# A nanobody against a response regulatory domain

The nanobody covers a patch of strand, helix and loop on its target, a response regulatory domain-containing protein. The patch offers an exposed strand edge, nonpolar side chains and several charged groups.

Target sequence: MPKILLVGQDVRLLGTRAAVLRKTRAQVNYCLGSQAVGRVKSERPDLVVLCHSLLEGEAESIADDIRKCCKTTKVLMVLSEAGTEFPLQDGKFDAICLSRPDRLIACAKGLLGGPLPHCVQGMKGNGEATLAP

Starting nanobody: QVQLVEYGGGSVQAGGYLRLSCVASGSISDFYLMGWYRQAPGKERELVASILGEGYTYYADSVKGRFTISRDNAKNTVYLQMNSLKPEDTAVYYCAASINGLLNNKYWGQGTQVTVSS

Folding the sequences together gives this model.
């Protein structure tokens, strides 16, 4: 059974989002941002979900620490619906999405469900080469 | 059976502009995350800009304020408006797309050359 650790600052939202994420059939636990890295090290979740309620820069810091200690743990960043920009570099997170239940479930399933029709489907010879046929 | 096709590359003098487009087609074409990467000669491929279906954007620092990413979801098309072009922007530009916001499972276009001369 896949394990999800949901991380944020608002306990009521964590409870609600945990219920949404359990529709993926994963075991879902949650914690505050300050507890996240310790919980990842001890529990070794398959997926960490970083909520938008985390403090400015906190999600990025947690993701960096996870990459250092726990390379197999996937990291999903959940964006606030209030903004229009996301200030992240490629490589810190495995996925990003808004907090809508359908987006959250779809992203989490994609990260837990193994390979999707990923990079091999884009007319494979066209990614690194010359212009289109 | 998924295809991403880039249009709009070419040569321009410094200070000029170009507009790239990338059209997704095939069995999956309504990608949630779309974006542009570039690879200059002798350099690694780098992320330039990306955009979610809801219009959230990301820009690399080197292009912020000069490039604008946008998308037309009805046409499954992503655009990159490139203004105030510099010789340092010379590269092959690649369209990339993924479903469900996944950053590691990308489909890639073939690339289009952008050349900016002094």
């Amino acid at each position: 059974m896949p394990k999800i650790l949901l991380v944020g600052q608002d306990v009521r939202l964590l409870g609600t989002r945990a219920a949404v994420l359990r529709k993926t059939r994963a075991q879902v636990n949650y914690c505050l941002g300050s507890q996240a890295v310790g919980r990842v090290k001890s529990e070794r979740p398959d997926l960490v979900v970083l909520c938008h309620s985390l403090l400015e820069g906190e999600a990025e810091s947690i993701a960096d620490d996870i990459r250092k200690c726990c390379k197999t743990t996937k990291v999903l960043m959940v964006l606030s619906e209030a903004g229009t920009e996301f200030p992240l570099q490629d490589g810190k997170f495995d996925a990003i999405c808004l907090s809508r239940p359908d987006r959250l479930i779809a992203c989490a399933k994609g990260l837990l469900g193994g390979p999707l029709p990923h990079c091999v489907q884009g007319m494979k010879g066209n990614g690194e080469a010359t212009l289109a046929p | 059976q998924v295809q991403l096709v880039e249009y709009g590359g070419g040569s321009v003098q410094a200070g000029g502009y170009l507009r790239l487009s990338c059209v997704a087609s095939g069995s999956i074409s309504d990608f949630y995350l779309m974006g542009w990467y570039r690879q200059a000669p002798g350099k690694e491929r780098e992320l330039v800009a990306s955009i979610l279906g809801e219009g959230y954007t990301y820009y690399a620092d080197s292009v912020k304020g000069r490039f604008t990413i946008s998308r037309d979801n009805a046409k499954n098309t992503v655009y990159l408006q490139m203004n105030s072009l510099k010789p340092e922007d010379t590269a092959v530009y690649y369209c990339a797309a993924s479903i469900n916001g996944l950053l590691n499972n990308k489909y890639w276009g073939q690339g289009t050359q952008v050349t900016v001369s002094s």

Numbering is sequential along each chain and follows no antibody scheme. Initially, the binder's CDR3 pairs with the backbone of target Asp94 and Ile96, CDR1 rests against target Cys97 and Arg103, and CDR2 follows the target loop from Glu81 to Leu88.

All structures and binding effects here come from a computer model, not from experiment. Each trial modifies the best design so far, called the reference, and is compared with it.

## Trial 1: Y58I, N100R and L103K

Together, these replacements are expected to reduce affinity sharply. In the reference, CDR2's Tyr58 lies against target Phe86 and Leu88, while in CDR3, Asn100 meets target Ala106 and Cys107 and Leu103 covers target Phe93 to Ala95. Two new positive charges may suit these packing sites poorly, but the variant cannot be placed reliably and no single replacement can be blamed.

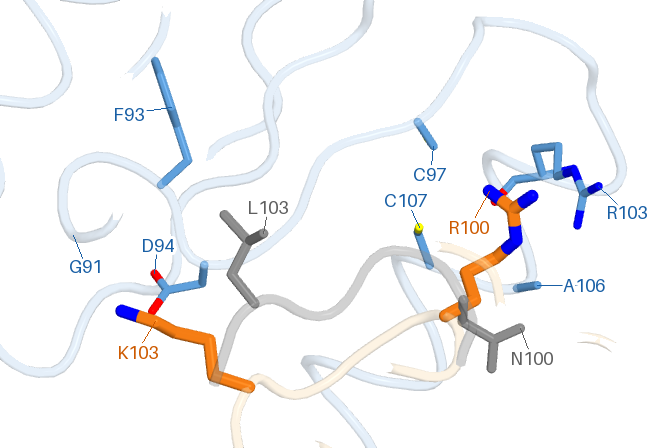
L103K and N100R overlaid on the reference pose, with old side chains gray, new ones orange and target residues, including Asp94 and Cys107, blue. Only one of the repeated predictions is pictured each time, with dashes for its possible hydrogen bonds; only those that persist from model to model count as bonds in the text.

## Trial 2: L102S

The predicted effect of L102S in CDR3 is positive. Leucine rests against target Gly110, Leu111 and Leu116, whereas the small, polar serine only grazes target Asp94 and Ala95. The binder shifts, bringing its Tyr32 against target Cys107, so the benefit may come from better seating overall. This variant becomes the reference.

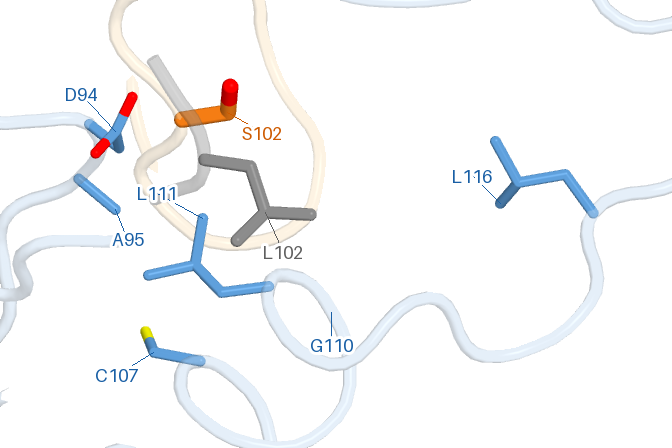
L102S with target Asp94, Ala95, Gly110, Leu111 and Leu116.

## Trial 3: G55H

G55H in CDR2 leaves predicted affinity about the same. Glycine brushes target Thr84, and histidine merely skims the same loop. As the binder moves, its Leu52 and Tyr56 gain packing, but its Glu54 loses salt bridges to target Arg100 and Arg103. These changes may cancel out, and glycine stays.

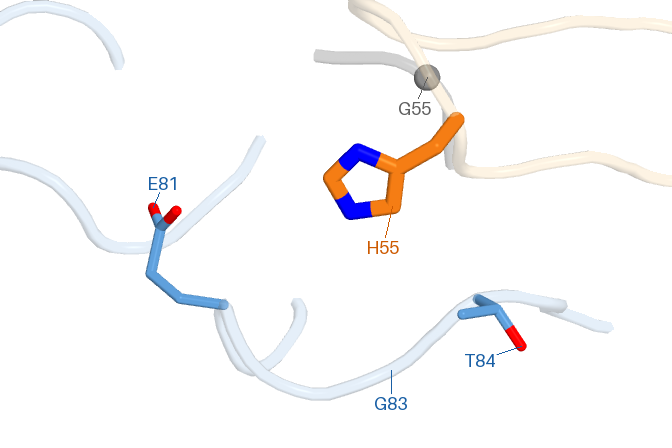
G55H beside target Glu81, Gly83 and Thr84.

## Trial 4: Y58F

Y58F is expected to enhance affinity. The CDR2 ring keeps target Leu88 and exchanges target Phe86 for Leu79 and Ile96. Without its hydroxyl, it probably settles more easily among these nonpolar side chains, even though binder Thr57 loses a backbone hydrogen bond to target Thr84. Phe58 joins Ser102 in the reference.

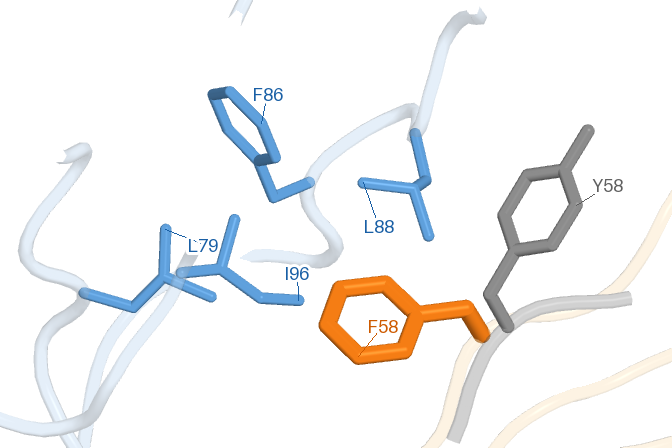
Y58F among target Leu79, Phe86, Leu88 and Ile96.

## Trial 5: N105Y

For N105Y in CDR3, the predicted effect is negative. Asparagine lightly contacts target Leu131, and tyrosine finds no lasting partner. The cost may be indirect: the binder shifts and loses contacts elsewhere, including the hydrogen bond from its Asn104 to target Asp94.

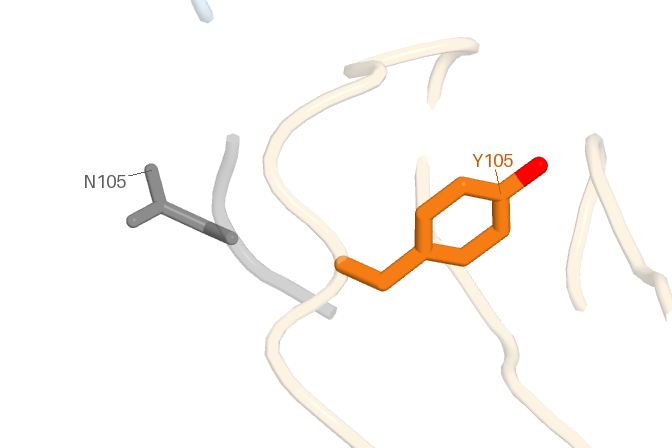
N105Y with the reference overlaid on the new pose and no target residue near enough to draw.

## Trial 6: G101W

G101W has a strongly negative predicted effect. Gly101 in CDR3 pairs backbone to backbone with target Ile96, a close approach that probably leaves no room for an indole ring. The model finds no dependable arrangement for the variant.

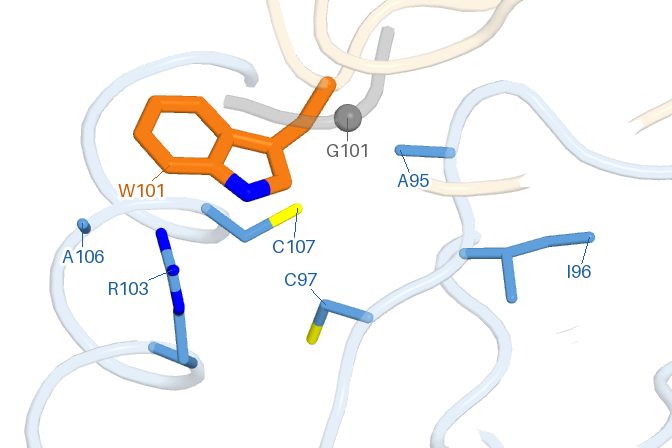
G101W near target Ala95, Ile96, Cys97 and Cys107.

## Trial 7: Y32W, L52R and Y107M

This combination is expected to reduce affinity greatly. In the reference, CDR1's Tyr32 contacts target Cys97, Arg103 and Cys107, CDR2's Leu52 covers target Ile96 to Leu98, and CDR3's Tyr107 meets target Ala129 and Leu131. Burying arginine against a nonpolar strand could be costly, but with three changes and no reliable pose, the cause remains open.

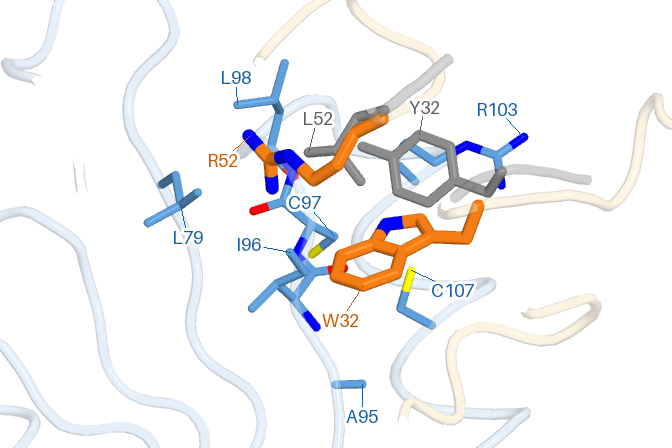
L52R and Y32W overlaid on the reference pose near target Ile96, Cys97, Leu98 and Arg103.

## Trial 8: Y32D

The predicted effect of Y32D is negative. Aspartate forms a salt bridge with target Arg103 but gives up tyrosine's packing and its hydrogen bond to the backbone of target Leu98. A complementary charge apparently cannot replace a ring that spans strand and helix.

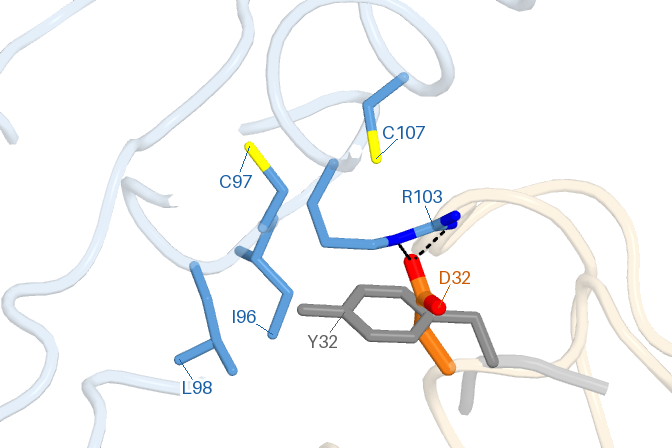
Y32D with target Cys97, Leu98, Arg103 and Cys107.

## Trial 9: Y32I, Y56L and N100Q

These replacements have a large negative predicted effect. They alter the binder's Tyr32 and Asn100, both against the target helix, and its Tyr56, which touches target Leu79 and Leu98 and hydrogen-bonds to the backbone of target Thr84. Losing both tyrosines may remove too much support, although no trustworthy pose is available to check this.

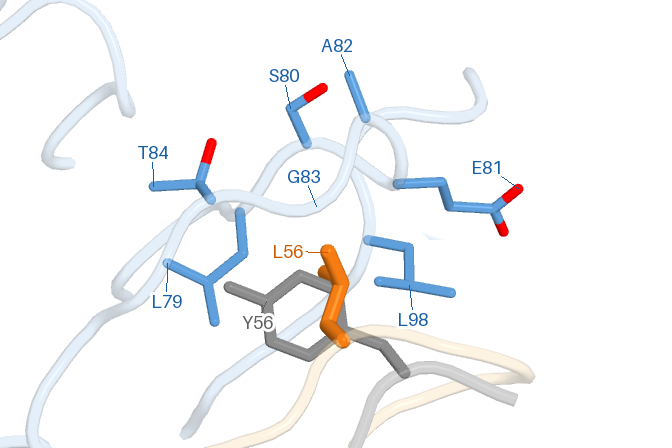
Y56L near target Leu79, Thr84 and Leu98.

## Trial 10: Y56L, Y59F and N104Y

This set is expected to reduce affinity. In CDR2, Leu56 touches target Leu79 and Thr84 but lacks tyrosine's hydrogen bond, and Phe59 loses a faint contact with target Glu85. In CDR3, Tyr104 leans on target Asp94, where asparagine made a hydrogen bond. The lost polar contacts plausibly matter, but their effects cannot be separated.

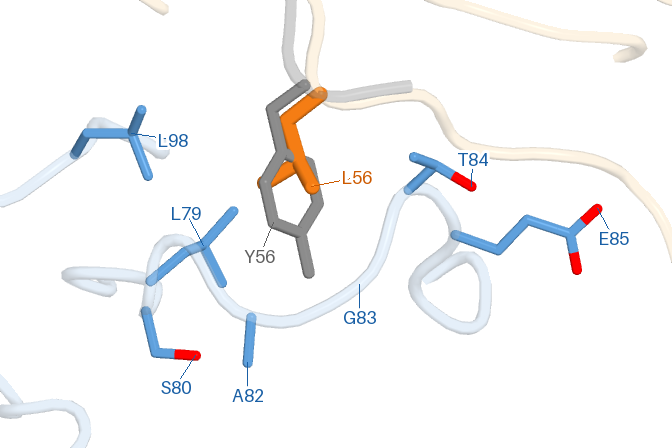
Y56L with target Leu79, Thr84, Glu85 and Leu98.

## Trial 11: Y32Q

Y32Q is expected to reduce affinity substantially. Glutamine contacts and hydrogen-bonds to target Arg103 but loses target Cys97, Leu98 and Cys107. Binder Asn100 also slips off that last cysteine. As with aspartate, engaging the arginine alone seems insufficient.

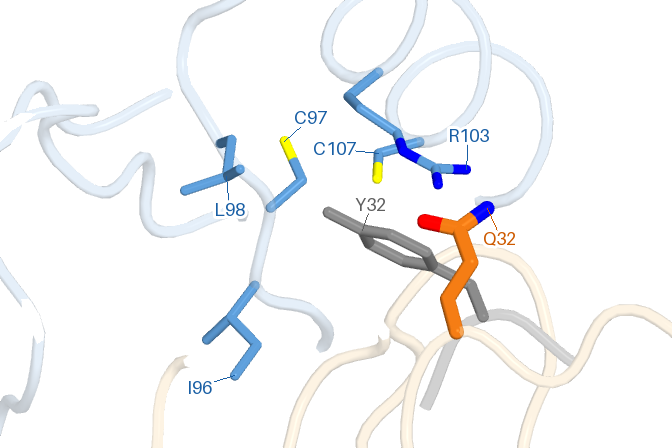
Y32Q beside target Cys97, Leu98, Arg103 and Cys107.

## Trial 12: L33V

For L33V in CDR1, the predicted effect is negative. Leucine just reaches target Ile96, while the shorter valine makes no steady contact. Binder Tyr32 and Asn100 both lose target Cys107, suggesting that leucine helps position its neighbours.

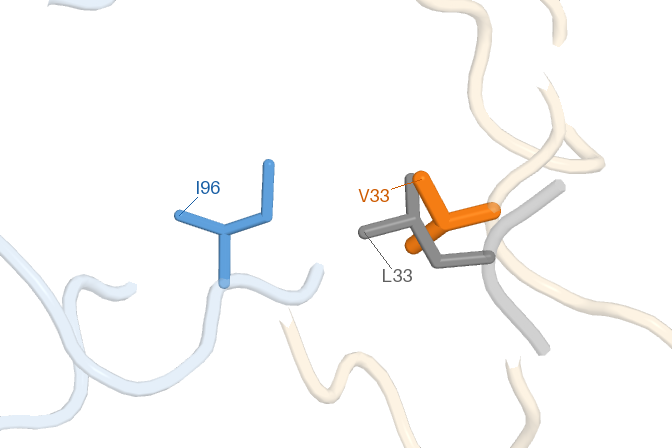
L33V near target Ile96.

## Trial 13: N104F

N104F is expected to reduce affinity. The ring lies against target Gly91 and Asp94 but cannot reproduce asparagine's hydrogen bond to the latter. Consistent with trial 10, this acidic site appears to prefer a small polar partner to an aromatic one.

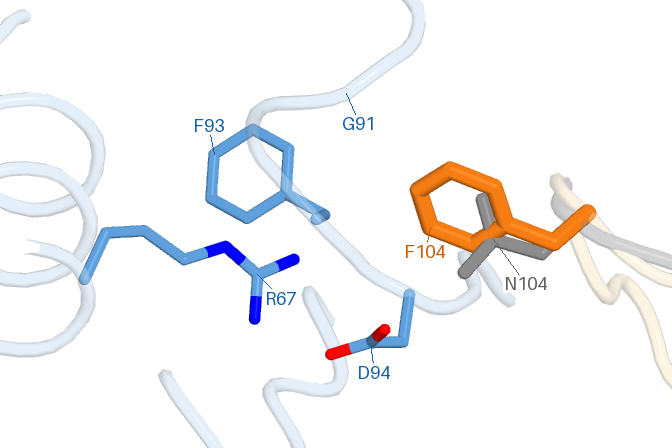
N104F with target Gly91, Phe93 and Asp94.

## Trial 14: S50D

The predicted effect of S50D in CDR2 is strongly negative. Serine makes only a glancing contact with target Leu88, and the variant has no reliable pose. Burying a carboxylate beside this nonpolar patch may be the problem, though the contacts cannot establish it.

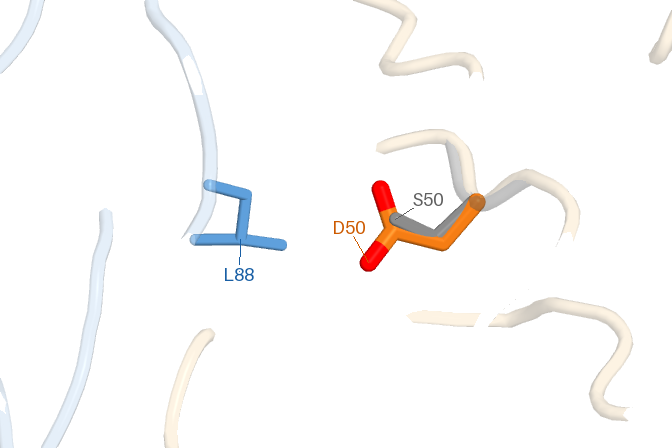
S50D overlaid on the reference pose beside target Leu88.

## Trial 15: S102R, N105D and Y107F

Together, these CDR3 replacements are expected to enhance affinity. Where serine made little contact, Arg102 hydrogen-bonds to the backbone of target Gly110 and Gly114 and lies along target Leu116. Binder positions 105 and 107 leave the region around target Leu131: Asp105 meets target Cys119, and Phe107 meets target His118 and Cys119. Binder Ile99 also gains target Leu116.

Arginine is well suited to reaching carbonyls near a helix end, but the credit belongs to the group. All three enter the reference.

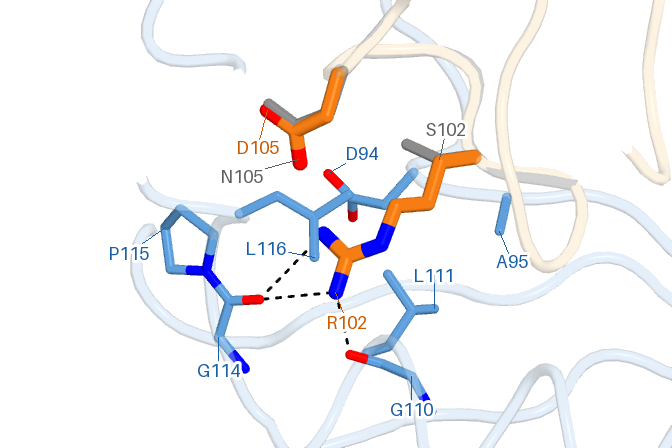
S102R and N105D with target Gly110, Gly114 and Leu116.

## Trial 16: L103Q

The predicted effect of L103Q is roughly neutral. Glutamine gives up leucine's broad packing, including target Leu88 and Ile96, for contact with target Gly91 and a hydrogen bond to the backbone of target Phe93. Backbone pairing with target Asp94 survives, which may explain the tolerance. The reference keeps leucine.

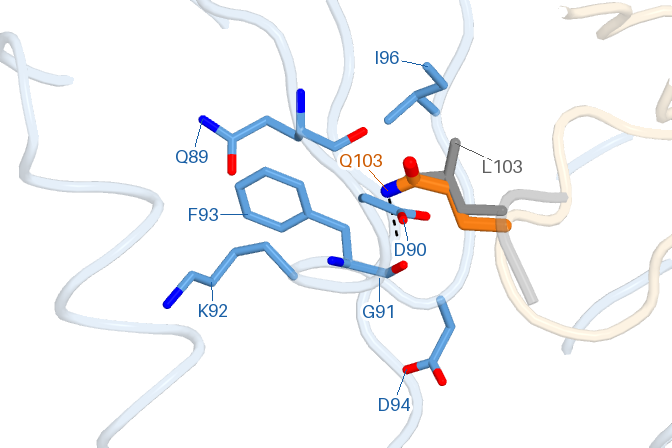
L103Q among target Gly91, Phe93, Asp94 and Ile96.

## Trial 17: N100T

N100T is expected to reduce affinity sharply. Asparagine fits against target Ala106 and Cys107, which threonine hardly reaches. The shorter, branched side chain may match this helix poorly, and new contacts by binder Arg102 and Trp108 do not compensate.

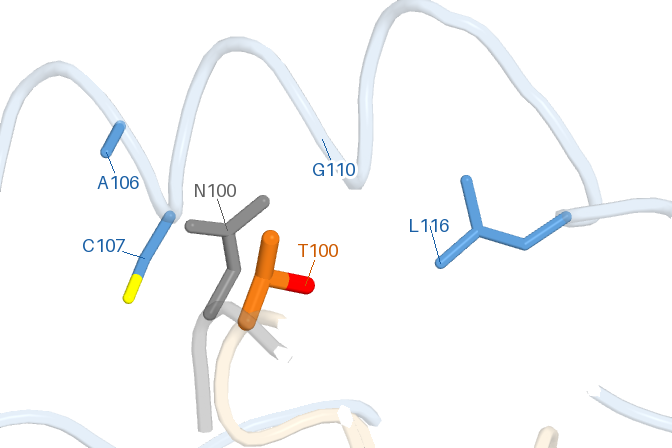
N100T beside target Ala106 and Cys107.

## The resulting design

The best design comes from trial 15 and carries Y58F, L102R, N105D and Y107F relative to the start. Its interface is modelled with confidence, and the overall predicted effect is strongly positive.

Final nanobody: QVQLVEYGGGSVQAGGYLRLSCVASGSISDFYLMGWYRQAPGKERELVASILGEGYTFYADSVKGRFTISRDNAKNTVYLQMNSLKPEDTAVYYCAASINGRLNDKFWGQGTQVTVSS

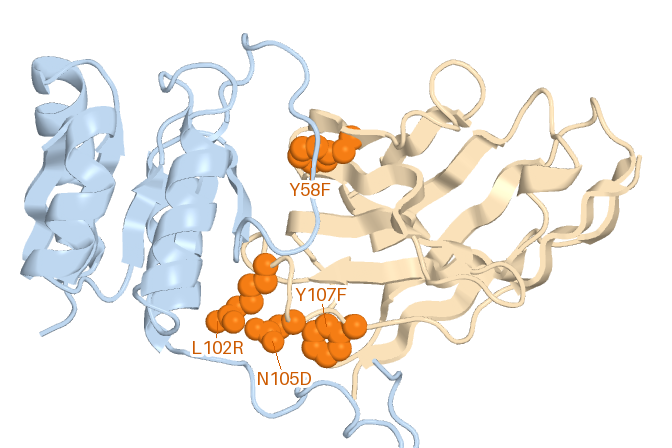
The final complex, with the target pale blue, the binder pale orange and the side chains that differ from the start as orange spheres.

## What this target wants

The predictions favor a CDR3 that pairs with the backbone of target Asp94 and Ile96, with glycine at binder position 101 and leucine or glutamine at 103. They favor asparagine on either side, at binder position 100 against the helix and at 104 for a hydrogen bond to target Asp94.

Around this core, they favor binder Tyr32 spanning strand and helix, apparently supported by Leu33, and binder Phe58 against target Leu79, Leu88 and Ile96. Binder Leu52 and Tyr56 complete this nonpolar contact, though both are tested only in combinations. The binder's Arg102, Asp105 and Phe107 are favored as a set along the target stretch from Gly110 to Cys119.

On the binder, the predictions argue against bulk at 101, threonine at 100, aspartate at 50, aromatic rings at 104 or 105, and trading the ring at 32 for a smaller polar group.